Nanobody variants against Mogibacterium Csm2

The target was the CRISPR system Cms protein Csm2 from Mogibacterium.

Target sequence: MARLNNLNFADEANKVIKSMIRLDKKGNPSIKLTTSKIRNMLTLTNNLYNSLIKIKGDTLPEEIISNIQYLKMKFAYEAGREKTVREFIEKAKLMNSIEEVGNNKAQALIFCKYMEALVAYHRFHGGKDK

Starting nanobody, numbered sequentially along the chain: EVQLVESGGRLVRTGGSLRLSCAASGFTFSDYHMGWFRQAPGKEREVVAAIKHDSSDKWHADSVKGRFTISRDNAKNTVYLQMNSLKPEDTAVYYCAAILLVTNYAENADYWGQGTQVTVSS

Computed backbone of the complex, before any changes:
Amino acid sequence: MARLNNLNFADEANKVIKSMIRLDKKGNPSIKLTTSKIRNMLTLTNNLYNSLIKIKGDTLPEEIISNIQYLKMKFAYEAGREKTVREFIEKAKLMNSIEEVGNNKAQALIFCKYMEALVAYHRFHGGKDK
Amino acid sequence: EVQLVESGGRLVRTGGSLRLSCAASGFTFSDYHMGWFRQAPGKEREVVAAIKHDSSDKWHADSVKGRFTISRDNAKNTVYLQMNSLKPEDTAVYYCAAILLVTNYAENADYWGQGTQVTVSS
């Protein structure tokens, strides 16, 4: 049973973003993560989503599975490059979530929706682009 | 209707202690970060302490650090300010405030209480 599903992905995303809130030097809640720091990851997941909605059937063609392998590599790269991005990837359990996709189209769509929900709650809680 | 009601403010001697309480109703308290602010006569309102929605992070202004402690009890929808080693300069009206969204502006709190007077005598 995959951790994320259509019934929980948004609530899980909200929990993740709330866990990244810190009180700043003036006592105000703030989020250090910016969407500019994860833009390359967001571009890839948006492209994946656009490819997924065109696929008929319940399984993923090899081309899409290859794109998911590239996405996994990108997550590892970005986590190594920036501490706030590493925290984001770890707290969102992005590596676990993308592993659970396998060849399942529905699960790949849930993963993409989860990424969108993370961005939505980041903005909701006052996260900045830059 | 949203309400934040402060209590516990009174006259106390220098060196004394007080505990302020703020009871919240009308909103989902556990979603909000909470802060204590104070305003002395003729001065601008200032943040004294803040606490994250789940108590996992706390902040205190340098002027009160080591003397004041913020805490919250989400089961009781209440935020507290324990005030020790009180000084005359702590004399002010104390307000609690609820903050859902992050901003850097003075009006970033979503809800404010009516305030409770704390007076510290020499």

All structures and changes in binding were computed predictions, and none was checked by measurement.

The first mutant was D31T+L101P. In the starting binder, D31 in CDR1 formed a salt bridge with target K18, and L101 in CDR3 grazed target F124 and H125. The prediction placed the pair below the start, which remained the incumbent. No reliable bound structure emerged. Losing the charge pair or constraining the loop with proline could each have been responsible.

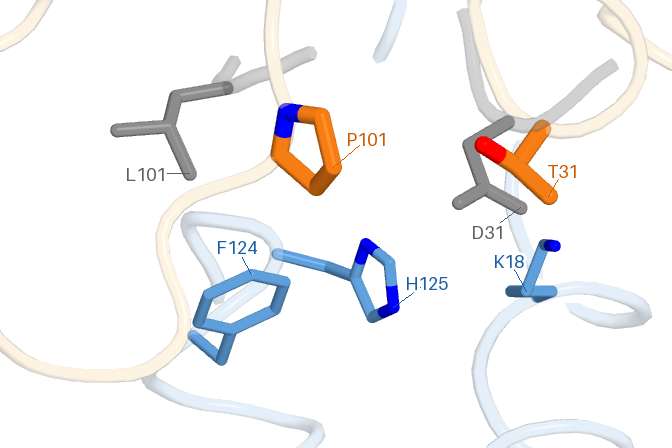
D31T+L101P is laid onto the starting pose near target K18, F124 and H125, with old side chains gray, new ones orange and target residues blue. Each close-up shows one of several predicted models, with close polar atoms joined by dashes; only those that persist from model to model count as bonds in the text.

L100I+V102W altered two CDR3 residues: L100 rested on target F124, and V102 on target P29, S30, H125 and G126. This mutant tended to worsen predicted binding. Its position on the target was uncertain, so neither the changed branching at 100 nor the bulk at 102 could be singled out.

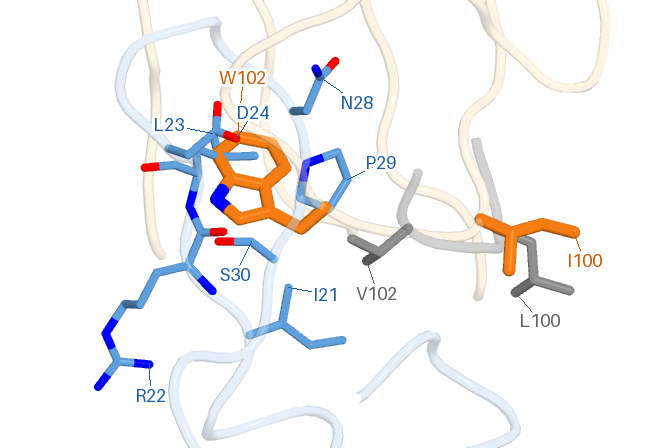
L100I+V102W is overlaid on the incumbent's pose beside target I21 to D24 and N28 to S30.

D31H+I51V replaced the acidic partner of target K18 and a CDR2 isoleucine that just reached target L23. Applied to this binder, it was predicted to be detrimental. The complex could not be modelled with confidence. Like threonine, histidine lacks a negative charge, which suggested a role for the salt bridge, although neither replacement was tried alone.

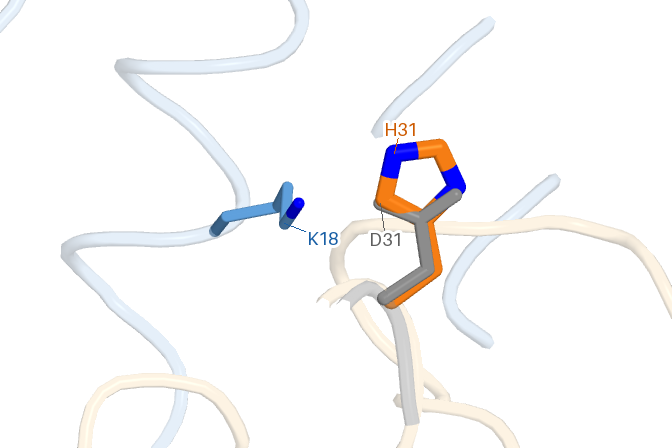
D31H is superimposed on the incumbent's pose next to target K18.

L100T changed only the leucine lying against target F124. The calculation ranked it below the incumbent. No dependable binding geometry was found, but the shorter, more polar threonine would probably cover an aromatic ring less well.

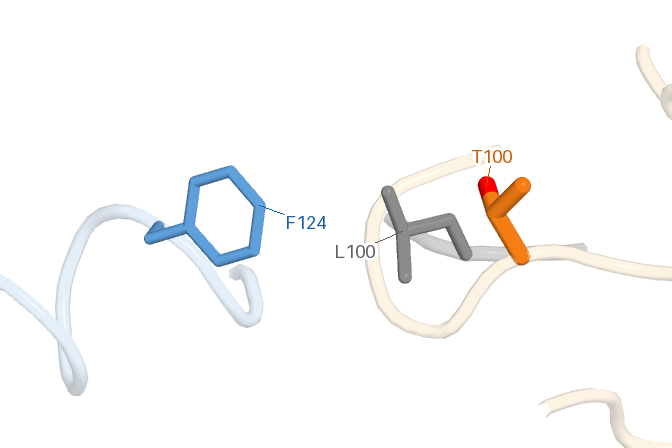
L100T is shown with target F124.

I51V+K52V changed neighbouring CDR2 residues. I51 brushed target L23, while K52 lay against target I21, hydrogen-bonded to the backbone of target K18 and I21, and held its positive charge near target R22. The pair greatly improved predicted binding and became the incumbent. V51 stayed peripheral, whereas V52 nestled against target I21, R22 and L23. Binder H53 gained a hydrogen bond to the backbone of target K18, and binder D57 shifted its packing from target L23 to R22. Exchanging charge repulsion for a compact hydrophobic contact was the likely benefit, though this mutant did not separate the two replacements.

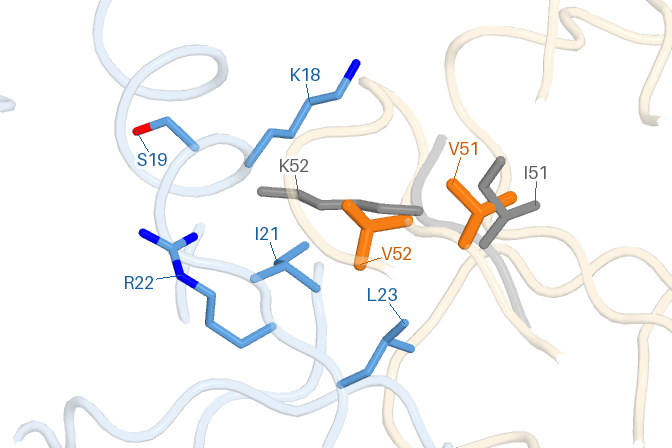
I51V+K52V is shown with target K18, S19, I21, R22 and L23.

V52L lengthened the side chain that now met target I21, R22 and L23. It was predicted to harm binding. Leucine reached the same three residues, but binder H53 lost its hydrogen bond to target K18, and binder D57 moved back from target R22 to L23. The extra carbon seemed to disturb the fit of the surrounding loop.

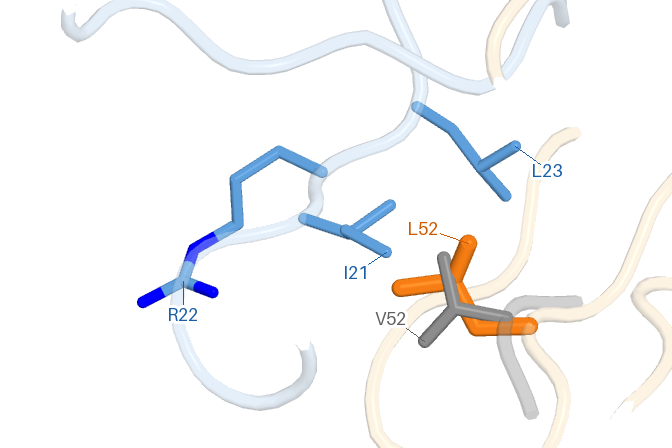
V52L appears against target I21, R22 and L23.

T103G removed a CDR3 side chain that had no persistent target contact. Modelling put it above the incumbent, and it was carried forward. G103 made a backbone-to-backbone hydrogen bond with target P29. Binder I99 gained packing against target P29 and binder V102 against target I31, while binder L101 lost its packing with target F124. Glycine's small size and flexibility probably let the two main chains approach.

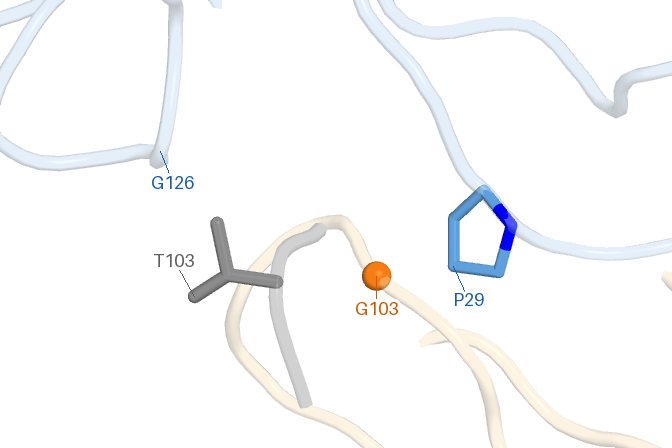
T103G is shown near target P29 and G126.

V52F+Y105S altered both the valine facing target I21, R22 and L23 and a CDR3 tyrosine that leaned on target N28 and P29, with its backbone hydrogen-bonded to N28. Predicted binding became much worse, and no credible complex emerged. Crowding by phenylalanine would agree with the leucine result, but serine could also have cost useful packing.

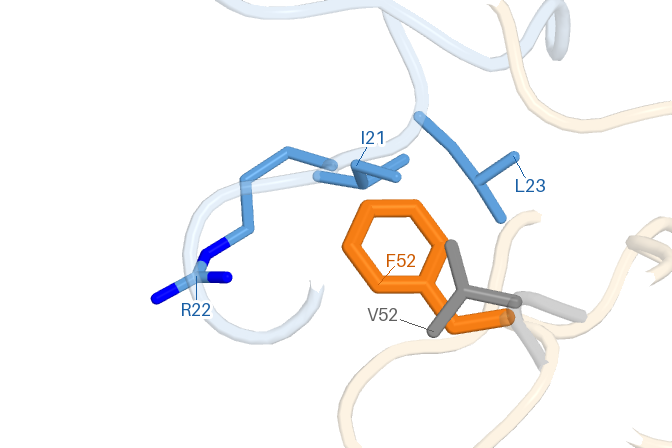
V52F is laid onto the incumbent's pose beside target I21, R22 and L23.

V51I restored the starting residue at a position that only skimmed target L23. It was predicted to be neutral, and V51 was kept. Isoleucine made the same marginal contact, which pointed to K52V as the source of the earlier paired gain.

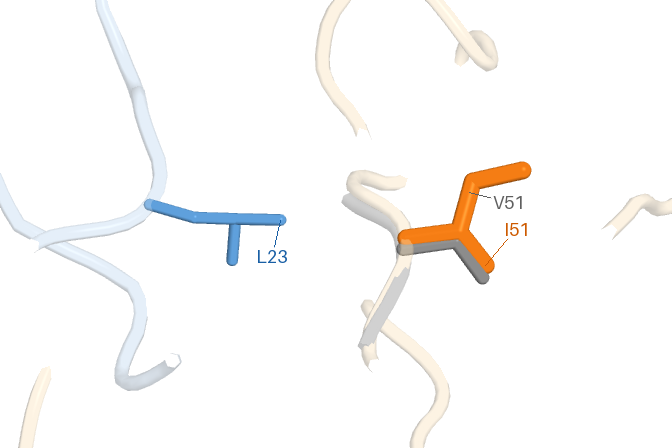
V51I is shown with target L23.

In K58N+V102W, the outgoing CDR2 lysine hardly met target L23. The valine sat among target I21, P29, S30, I31 and G126 and shared a backbone hydrogen bond with target H125. The prediction placed this mutant below the incumbent. N58 remained marginal, and W102 was left lying against just target H125 and G126. Binder I99 lost its packing and G103 its hydrogen bond with target P29, and binder L101 came off target H125. Tryptophan appeared too large for the valine's recess.

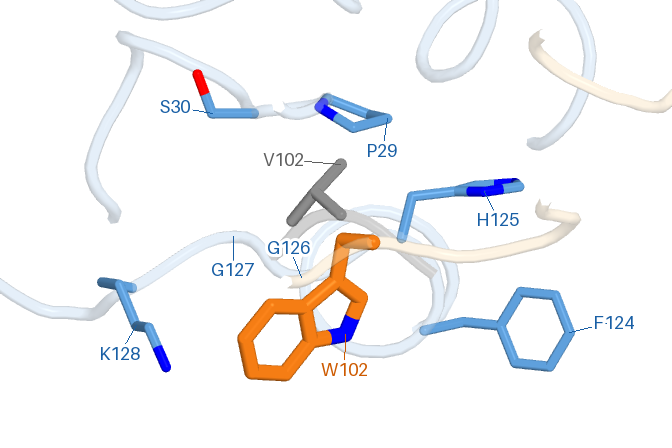
V102W is shown with target P29, S30 and F124 to K128.

L101R replaced a CDR3 leucine resting on target H125. It improved predicted binding and became the incumbent. Arginine lay along target H125 and G126 and hydrogen-bonded to the backbone of target R123 and F124. These two residues lie near the end of a helix, where exposed carbonyl oxygens would plausibly suit a long, positively charged donor.

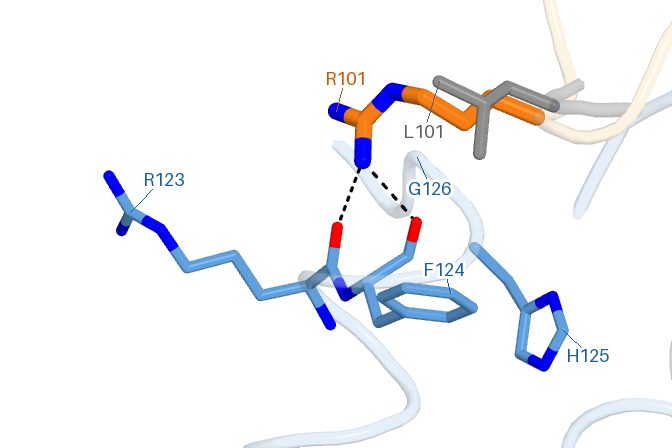
L101R appears beside target R123, F124, H125 and G126.

K58T+Y105M replaced the lysine grazing target L23 and the tyrosine covering target N28 and P29. Applied to the incumbent, it was predicted to be beneficial, and both replacements were kept. T58 still made little contact. M105 preserved the backbone hydrogen bond to target N28 and the packing against P29, but no longer covered N28, and binder I99 eased off target P29. With no new interaction, the contacts did not explain the gain.

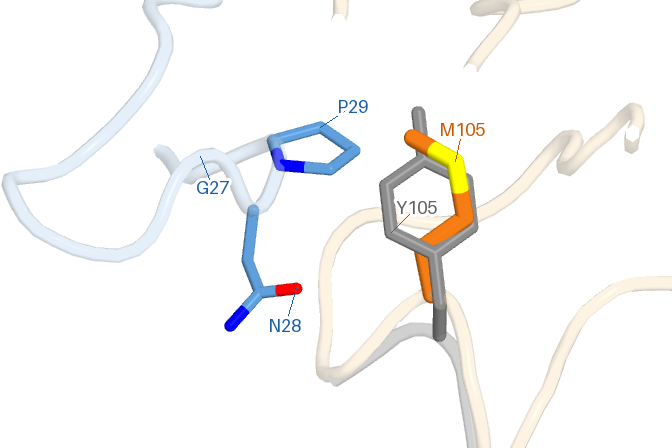
Y105M is shown with target G27, N28 and P29.

I99G removed a CDR3 side chain that by then only brushed target P29. The calculation put it level with the incumbent, which kept I99. Glycine made no lasting contact, suggesting that this side chain had added little to the interface.

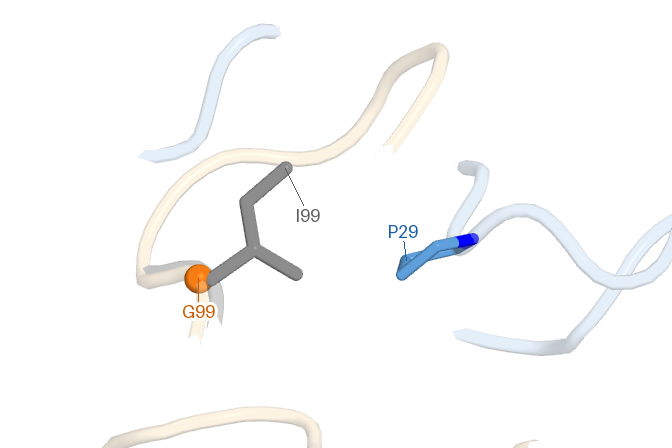
I99G is shown near target P29.

R101Y+V102W replaced the arginine bonded to the backbone of target R123 and F124, and the valine seated among target I21, P29, S30, I31 and G126. Predicted binding fell sharply. Y101 lay against target F124 without those hydrogen bonds, and W102 again reached only target H125 and G126. Binder D57 lost its packing with target L23, as did binder M105 with target P29. The missing arginine bonds probably compounded a poor tryptophan fit.

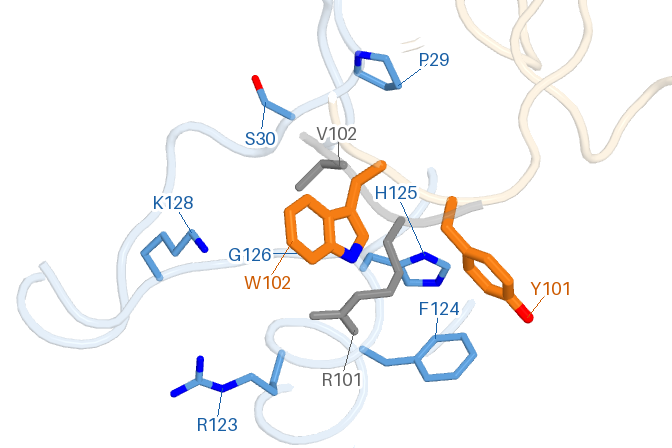
R101Y+V102W is shown with target P29, S30, R123 to G126 and K128.

V102A shortened that same valine, whose backbone was bonded to target H125. It was predicted to be neutral, and V102 stayed. Alanine gave up target I21 and I31 but kept P29, S30, G126 and the hydrogen bond, while binder I99 regained packing against target P29. Seating the backbone seemed to matter more than filling the whole recess.

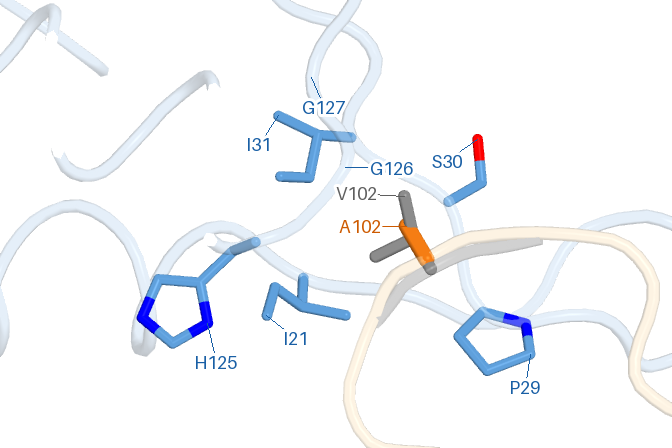
V102A appears among target I21, P29 to I31 and H125 to G127.

D57S replaced a CDR2 aspartate that lay against target R22 and L23 and hydrogen-bonded to the L23 backbone. Modelling ranked it far below the incumbent and gave no trustworthy bound arrangement. Serine may have been too short to keep the bond, and it offered no negative charge beside target R22.

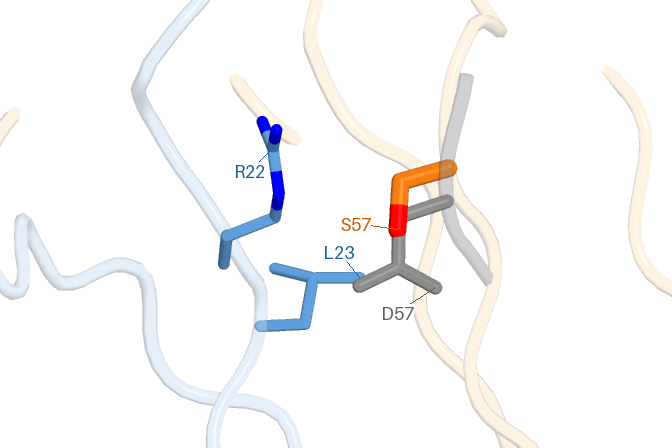
D57S is shown with target R22 and L23.

S56R put a long, charged side chain in place of a CDR2 serine that scarcely reached target I21. It left predicted binding about the same and was not adopted. Arginine found no stable partner on the target and presumably pointed into solvent.

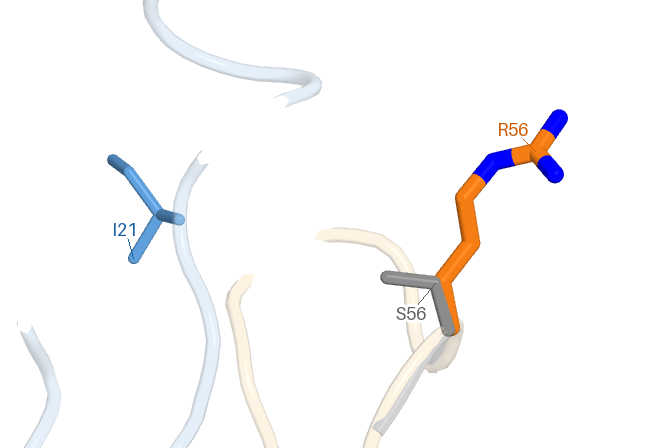
S56R is shown near target I21.

The best design carried I51V+K52V+K58T+L101R+T103G+Y105M. It was predicted to bind far better than the start, and its interface was modelled with confidence.

Final sequence: EVQLVESGGRLVRTGGSLRLSCAASGFTFSDYHMGWFRQAPGKEREVVAAVVHDSSDTWHADSVKGRFTISRDNAKNTVYLQMNSLKPEDTAVYYCAAILRVGNMAENADYWGQGTQVTVSS

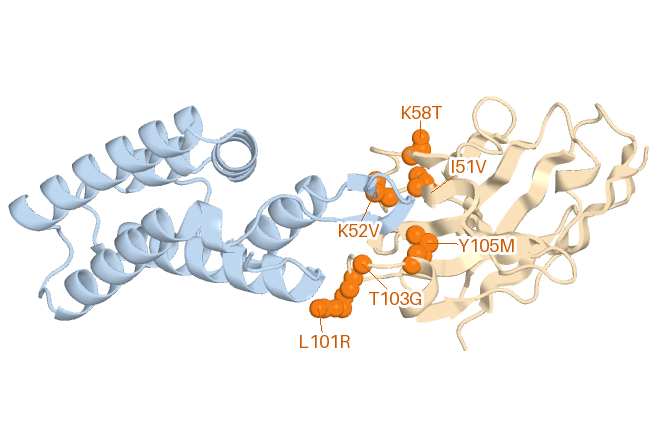
The final complex is shown with the target pale blue, the binder pale orange and the side chains that differ from the start as orange spheres.

Along target K18 to G27, the predictions favored a compact hydrophobic residue at binder position 52, where valine outranked lysine and leucine. They also favored aspartate at 57, beside target R22 and L23, and probably at 31, opposite target K18. Binder H33, A50, H53 and W59 contributed modelled contacts here too, but were never varied.

In CDR3, the predictions favored close backbone contact with target N28, P29 and the helix end around H125. That meant leucine at binder position 100 against target F124, arginine at 101 to reach the target's carbonyls, valine or alanine at 102, and glycine at 103. Methionine at 105 was favored together with threonine at 58, with their separate contributions unknown. Binder positions 51, 56 and 99 tolerated the single replacements tried.

The predictions argued against lysine or added bulk at binder position 52, serine at 57 and threonine at 100. Every mutant that lost D31, put proline or tyrosine at 101, tryptophan at 102 or serine at 105 also ranked lower, although each carried a second replacement.